# Side-chain recognition of a HicA toxin by a nanobody

The target was a HicA family toxin from a type II toxin-antitoxin system of Actinomycetes.

Target sequence: MRRNDLLKRLRKIASEKGLTFELVEGGNHTKVRIGGRTLIVPRHTEINEMTARGILKDAEKESSESDD

Starting nanobody, numbered sequentially along the chain: EVQLQASGGGLVQAGGSLRLSCAASGRGFSSYGYAWFRQAPGKEREFVTAIGPRDGRTSYTDSVKGRFTISRDNAKNTVYLEMNSLKPEDTAVYYCATGNLIGVGGASEPEDWDYWGQGTQVTVSS

Backbone model:
């Protein structure tokens, strides 16, 4: 999966949940903040499909696990 | 702030076992991810293992798979590292870390983690 396509999907997930979306570039990774909580996204142009699938799965679960 | 207290280190012979504990204080323990890193003399701090929020997924560096197990007890706000079949190359200061992460996949760099505990020394003699 292309990194930009993954980021577009993550932005859409955040929007659908009514959560903020922010990107913070790090040394080797991009921090994607959804509602103030962080996902780690590789900086590679092409992201391994298993890795991308895991990131999307974690993002989709966020609304059910955002509170203590 | 979150404060982390790592303990359980010591001296052990090769083939032995140790259990490290990381007690967390502060809010949001169950919604945070936790990791163990280690640093041997003259080396950079390296990723060992992580566990995601709640009963989340675990991740291990290849050199410890099958020998180390990370777990968490949300009622006690404590993360454990069970180390079996220890080798001299496991000798290091072990650090626990935490972050407000949605998931821990790919969080293998020290910069990915927000709060760090003091280290506990693990020494494995041959």

All structures were predicted, and every binding outcome was computed from them rather than measured.

## 1. G28A/G103H

With G28A/G103H included, the binder was predicted to track the parent sequence closely. In CDR1, Ala28 lost the backbone hydrogen bond that glycine had made to the target's Asp68. In CDR3, where Gly103 had only grazed the target, histidine lay against helical residues Gly54, Ile55 and Asp58 and hydrogen-bonded to the last. Gain and loss may have cancelled, and neither substitution was kept.

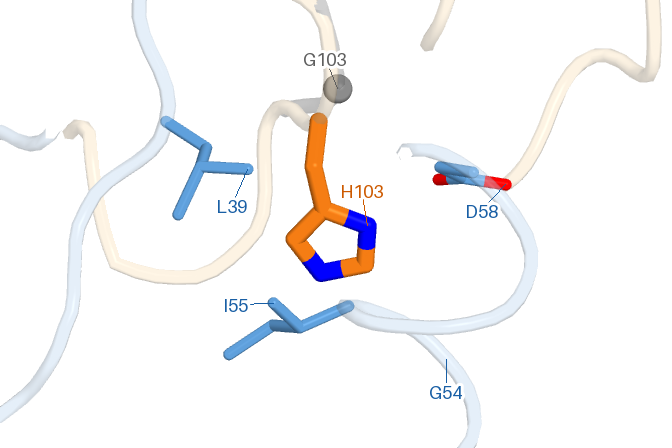
G103H near target Leu39, Gly54, Ile55 and Asp58, with the old side chain gray, the new one orange and target residues blue. Throughout, dashed lines are the polar contacts of just the one model drawn; the text follows the consensus of the predictions, so the two can differ.

## 2. N100E

The short version for N100E was likely worse binding. Asn100 in CDR3 had rested against the target's Arg37, hydrogen-bonded to it, and paired backbone to backbone with Thr38. Glutamate might seem a natural partner for arginine, but the variant could not be placed reliably and was dropped. The shorter, neutral amide perhaps fitted this strand better.

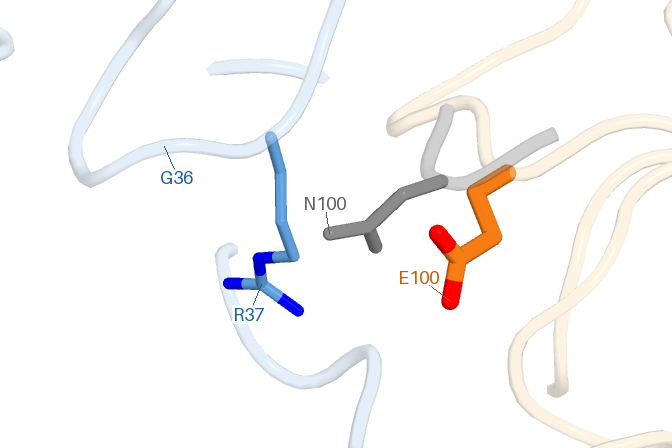
N100E beside target Gly36 and Arg37.

## 3. I102R/D112Y

I102R/D112Y, compared with the parent sequence, was predicted to reduce affinity sharply and was discarded. The binder's Ile102 had nestled among target Ile34, Arg37, Thr38, Leu39, Asp58 and Glu62, while its Asp112 had hydrogen-bonded to His29 and touched Ile40. No dependable complex emerged. Either a charge in the partly nonpolar pocket or a bulky ring beside His29 could have been responsible.

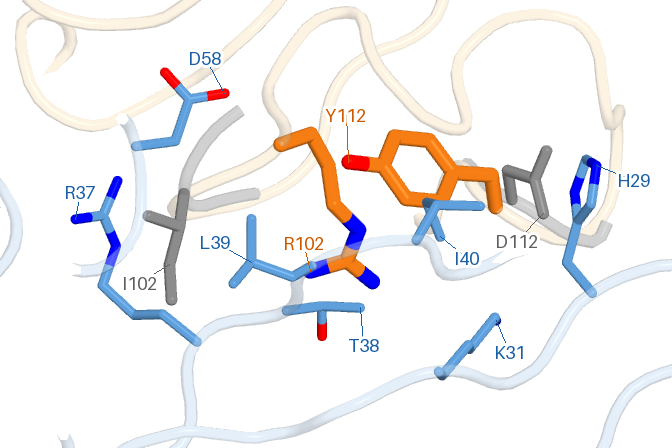
I102R/D112Y laid onto the earlier design's pose, near target His29, Lys31, Arg37, Leu39, Ile40 and Asp58.

## 4. I102Y/G105M

As long as it carried I102Y/G105M, the binder was expected to underperform the parent sequence, so the pair was set aside. Tyrosine replaced the well-enclosed Ile102, and methionine replaced a CDR3 glycine that had just brushed the target's Ile40. Both added bulk, but the binding geometry was too uncertain to show whether either had caused crowding.

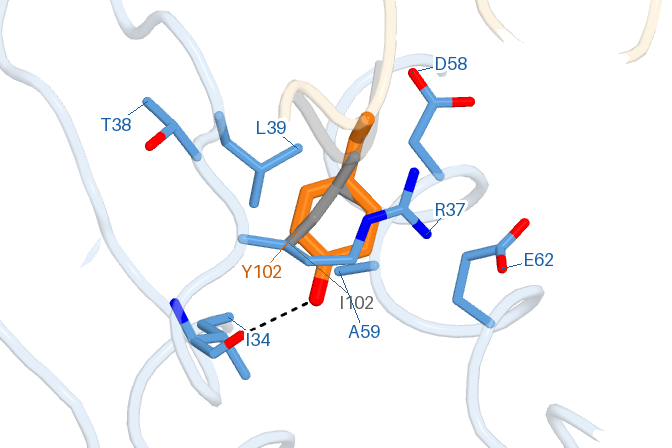
I102Y amid target Ile34, Arg37, Thr38, Leu39, Asp58 and Glu62.

## 5. L101F

For L101F, the short version was likely better binding. Leu101 in CDR3 had touched the target's Thr38 and formed a backbone hydrogen bond to Arg37. Phenylalanine kept both interactions and also reached Ile40, so its broad ring probably covered more of the strand's nonpolar surface. This variant became the parent sequence.

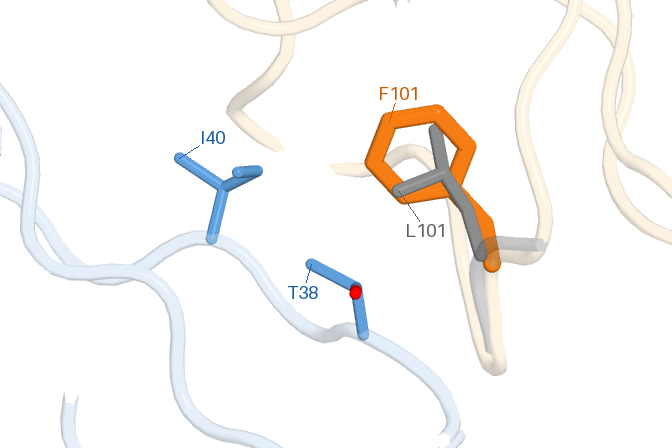
L101F beside target Thr38 and Ile40.

## 6. D112S

Relative to the parent sequence, D112S was predicted to reduce affinity greatly and was not retained. Asp112 in CDR3 had hydrogen-bonded to the target's His29 and lain against both His29 and Ile40. With serine, the model gave no trustworthy arrangement of the two proteins. A short hydroxyl side chain presumably lacked the reach or charge of the carboxylate.

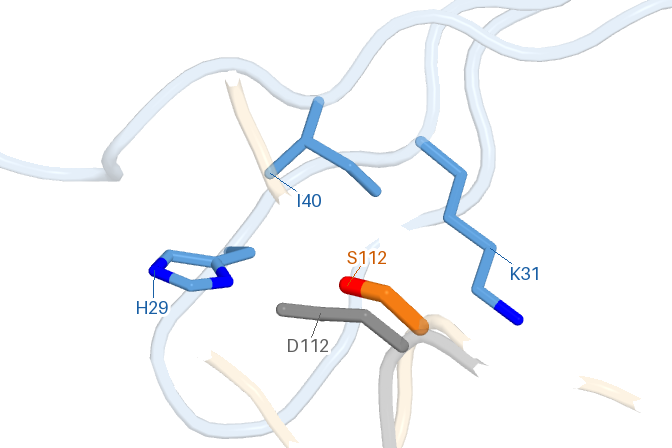
D112S laid onto the earlier design's pose, with target His29, Lys31 and Ile40.

## 7. S31R

With S31R in place, the modelled binder stayed level with the parent sequence, which was left unchanged. This CDR1 position kept its backbone hydrogen bond to the target's Arg37 but traded a contact with Asp67 for one with Arg37. Any benefit may have been offset by bringing two positive charges together. Elsewhere, the binder's Arg57 moved away from the similarly charged target Lys57.

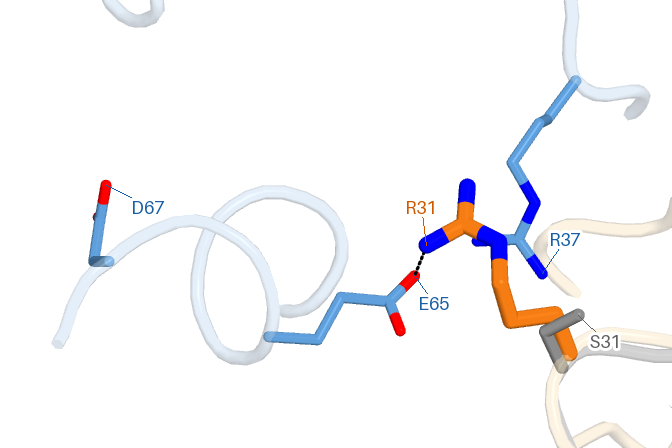
S31R with target Arg37, Glu65 and Asp67.

## 8. G106A/S108D

The outlook for G106A/S108D was likely better binding, and both substitutions entered the parent sequence. The original CDR3 residues had made only glancing contacts. Now Ala106 sat against the target's Ile40 and Pro42, Asp108 hydrogen-bonded to His29, and the binder's Ala107 also met Ile40. A methyl group suited the nonpolar patch and a carboxylate suited histidine, although their contributions could not be separated.

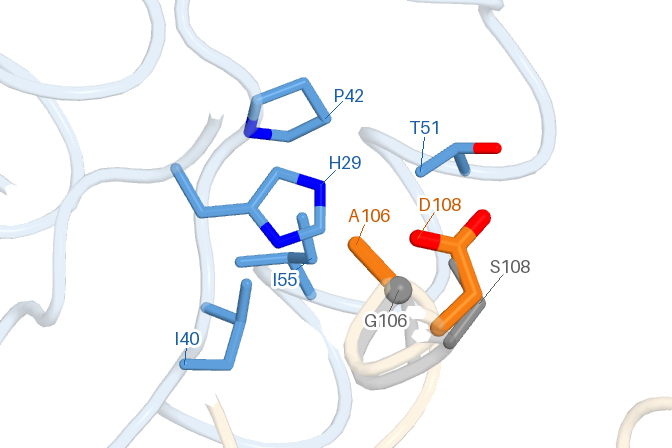
G106A/S108D near target His29, Ile40, Pro42, Thr51 and Ile55.

## 9. I102V/D114T

I102V/D114T, compared with the parent sequence, was predicted to lower affinity and was not adopted. Valine, one carbon smaller than isoleucine, preserved the backbone pairing with target Thr38 but no longer reached Ile34 or Asp58. Threonine gave up the salt bridge from CDR3 Asp114 to target Lys31. Either loss could have outweighed a new contact between the binder's Glu109 and target Asn28.

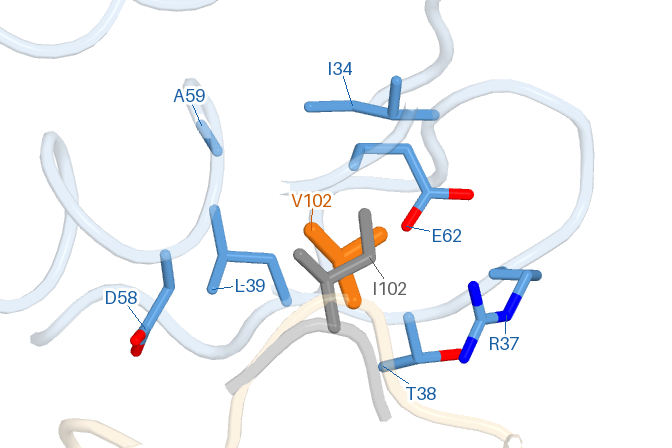
I102V amid target Ile34, Arg37, Thr38, Leu39, Asp58 and Glu62.

## 10. F101I

As long as F101I was present, the binder was expected to fall far short of the parent sequence, so phenylalanine stayed. Isoleucine held on to target Arg37 and Thr38 but missed Ile40. The binder's Ala106 exchanged its packing against Ile40 for a backbone hydrogen bond, and Asp114 lost its salt bridge to target Lys31. The ring therefore seemed to support the surrounding loop as well as making contacts itself.

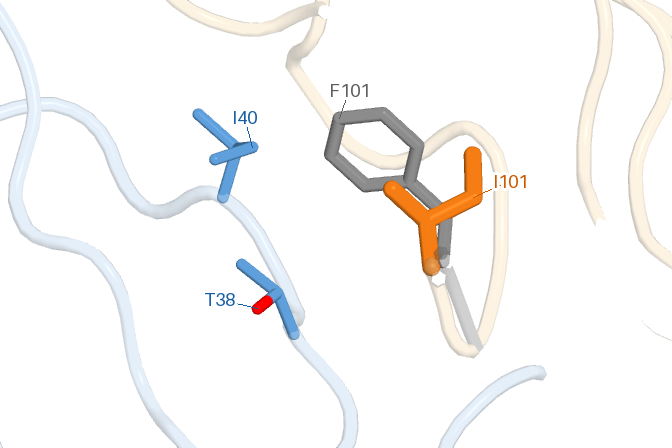
F101I beside target Thr38 and Ile40.

## 11. R54L/I102Y

In short, R54L/I102Y meant likely much worse binding, and it was discarded. Arg54 in CDR2 had formed a salt bridge with target Glu65, albeit near the positive Arg37, whereas leucine found no lasting partner. Tyr102 gained a hydrogen bond to the backbone of target Ile34 but lost side-chain packing with Thr38 and Glu62. The lost charge pair, the altered pocket fit, or both may have mattered.

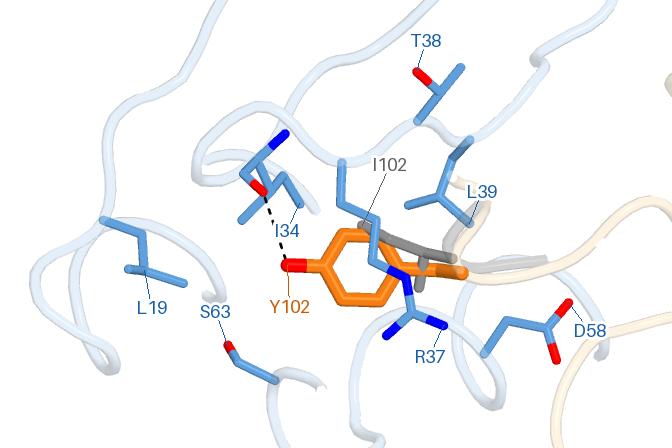
I102Y among target Leu19, Ile34, Arg37, Thr38, Leu39 and Asp58.

## 12. G105E

Against the parent sequence, G105E was predicted to enhance affinity, and it was carried forward. Gly105 had made no persistent contact, but glutamate lay along the target's helix at Thr51, Gly54 and Ile55. No salt bridge appeared, so the benefit plausibly came from the side chain covering this surface. The gain came even though the binder's Ala106 lost contact with Ile40.

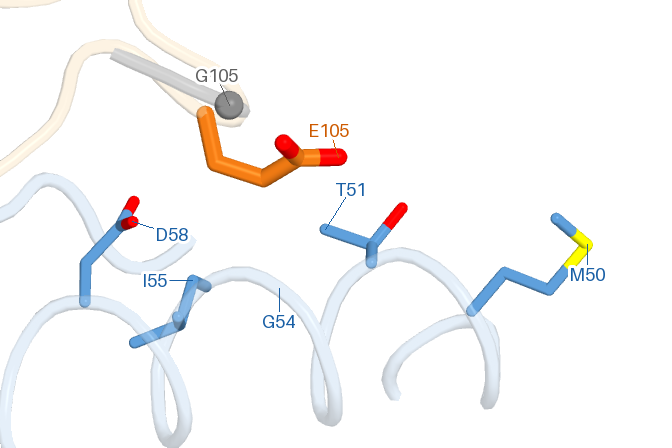
G105E with target Met50, Thr51, Gly54, Ile55 and Asp58.

## 13. F101N

With F101N included, the binder was predicted to trail the parent sequence by a wide margin. Asparagine made backbone-directed hydrogen bonds to target Gly36 and Thr38 but abandoned the ring's packing against Thr38 and Ile40. The binder's Asn100 also lost hold of Arg37, and its Arg57 lost a hydrogen bond to Gly54. Polar bonds apparently could not replace the nonpolar cover, and the variant was dropped.

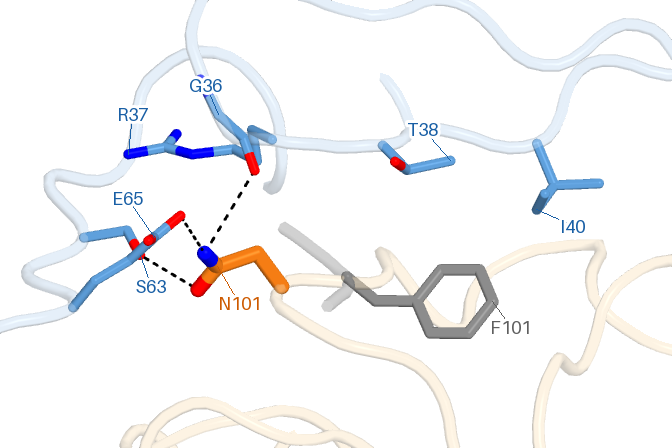
F101N near target Gly36, Arg37, Thr38 and Ile40.

## 14. D108Y

The short version for D108Y was likely worse binding, so aspartate remained. By this stage the binder's Asp108 only skimmed the target's His29, and tyrosine did the same. The contacts did not explain the decline, though a small, charged residue may have suited this part of CDR3 better.

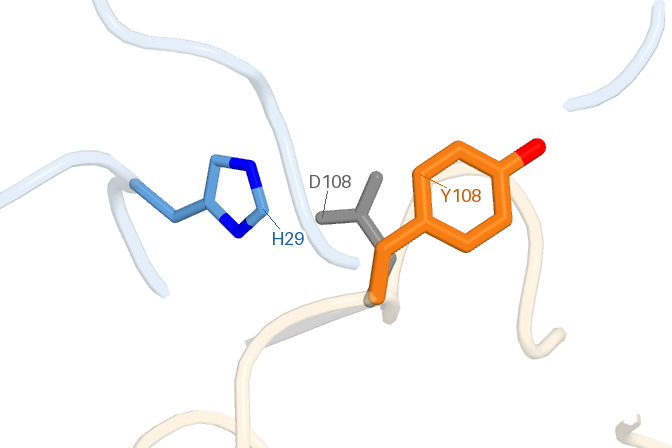
D108Y beside target His29.

## 15. A106P

A106P, compared with the parent sequence, was predicted to weaken binding and was not kept. Alanine had touched target Pro42, and proline added Ile40 and Thr51. However, the binder's Ile102 lost Ile34, Glu105 lost Thr51, and Arg57 lost its hydrogen bond to Gly54, while Arg54 gained a salt bridge to Asp67. Proline's rigid backbone may have improved the local fit at its neighbours' expense.

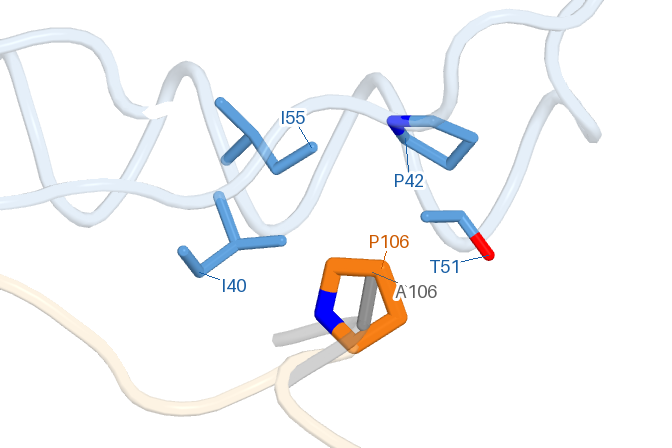
A106P with target Ile40, Pro42, Thr51 and Ile55.

## 16. D112P

As long as it contained D112P, the binder was expected to perform far below the parent sequence. Proline still lay against target His29 and Ile40 but could not reproduce aspartate's hydrogen bond to His29. Nearby, the binder's Glu111 lost hydrogen bonds to Gly27 and Lys31, and Asp114 lost its salt bridge. Together with the serine result, this suggested that Asp112 organized a polar network, and it was retained.

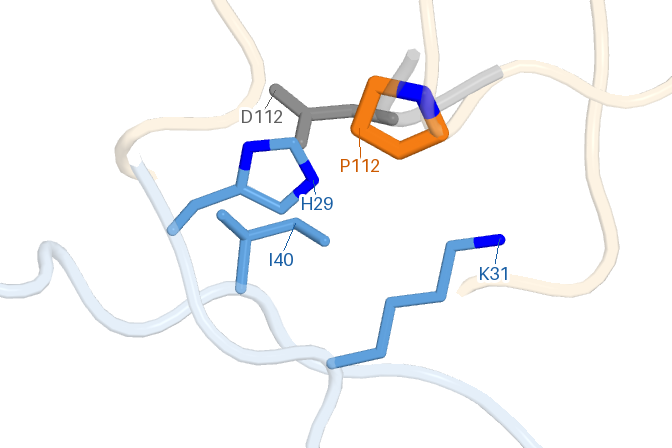
D112P with target His29, Lys31 and Ile40.

## 17. R57H/F101V

For R57H/F101V, the outlook was likely much worse binding, and neither substitution survived. In CDR2, histidine forfeited Arg57's salt bridge to target Asp58 and hydrogen bond to the Gly54 backbone. Val101 kept only the backbone bond to Arg37, losing Thr38 and Ile40. New contacts from the binder's Arg54 and Ala106 came with losses at Ile102, Glu105 and Asp114. Both shorter side chains probably lacked reach, but their effects were not separated.

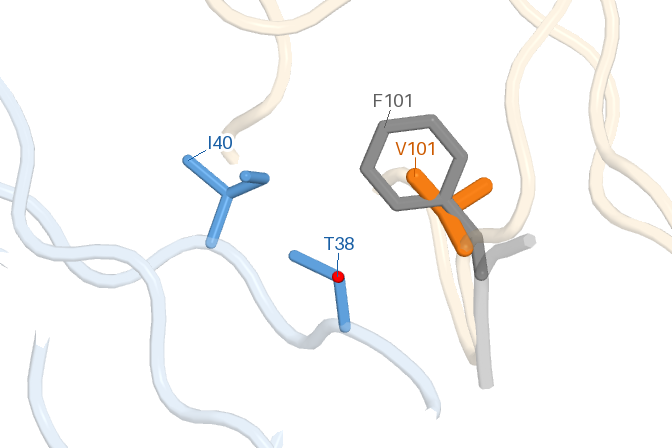
F101V beside target Thr38 and Ile40.

## 18. P53L

Compared with the parent sequence, P53L was predicted to reduce affinity severely and was set aside. Proline and leucine at this CDR2 position each made only marginal contact with the target's Arg37, leaving the result unexplained by contacts. Proline may have held the loop in a shape that presented the binder's Arg54 and Arg57.

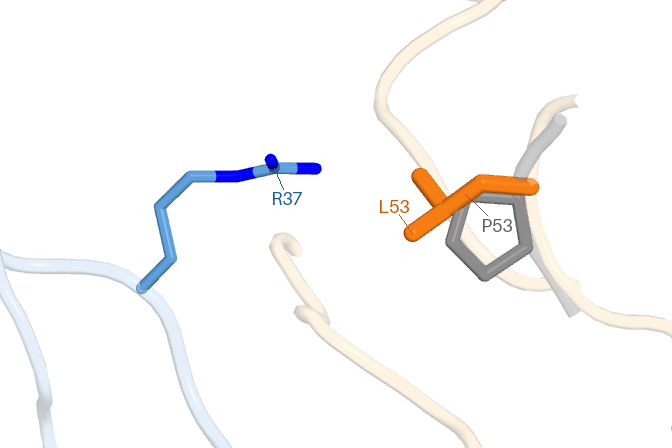
P53L near target Arg37.

## 19. I102Y

With I102Y alone, the binder was predicted to lag far behind the parent sequence, and isoleucine stayed. Tyrosine again hydrogen-bonded to the backbone of target Ile34 and kept the backbone pairing with Thr38, but lost packing with Thr38 and Glu62. The binder's Glu105 also slipped off Gly54. In isolation, the large ring appeared to be a poor match for this pocket despite its extra hydrogen bond.

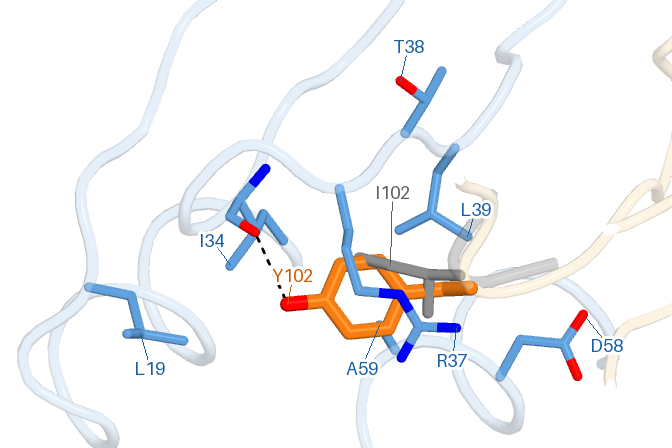
I102Y among target Leu19, Ile34, Arg37, Thr38, Leu39 and Asp58.

## The resulting design

The best design, variant 12, combined L101F/G105E/G106A/S108D. It was predicted to bind far better than the starting nanobody, with moderate confidence in the modelled interface.

Final sequence: EVQLQASGGGLVQAGGSLRLSCAASGRGFSSYGYAWFRQAPGKEREFVTAIGPRDGRTSYTDSVKGRFTISRDNAKNTVYLEMNSLKPEDTAVYYCATGNFIGVEAADEPEDWDYWGQGTQVTVSS

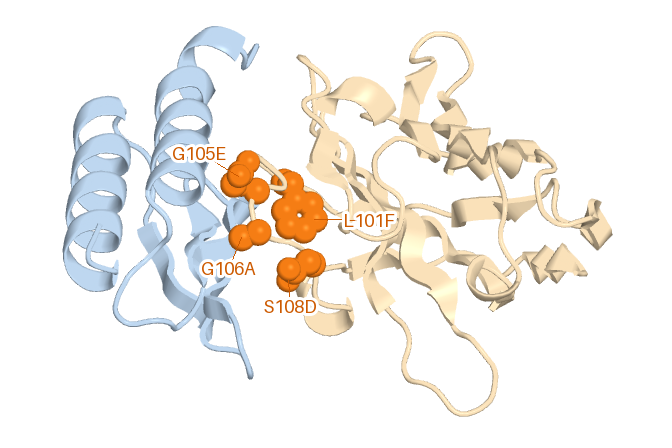
The whole final complex, with the target pale blue, the binder pale orange and side chains that differ from the start as orange spheres.

## What the predictions favored

The predictions favored a CDR3 anchored along the target strand from Arg37 to Ile40. This called for a neutral amide at binder position 100, an aromatic ring spanning Thr38 and Ile40 at 101, and isoleucine between strand and helix at 102. Glutamate at 105 covered the helix, while alanine at 106, introduced together with aspartate at 108, met Pro42.

Around this core, the models favored keeping the polar partners. The binder's Asp112 served target His29, and Glu111 and Asp114 engaged the region from Gly27 to Lys31. In CDR2, Pro53 was best left alone, and Arg54 and Arg57 paired with target Glu65 and Asp58, although neither arginine was tested singly.

The substitutions to avoid, by these predictions, were glutamate at 100, smaller or polar residues at 101, tyrosine at 102 or 108, proline at 106, and loss of the carboxylate at 112. An added contact was a poor bargain when neighbouring residues lost theirs.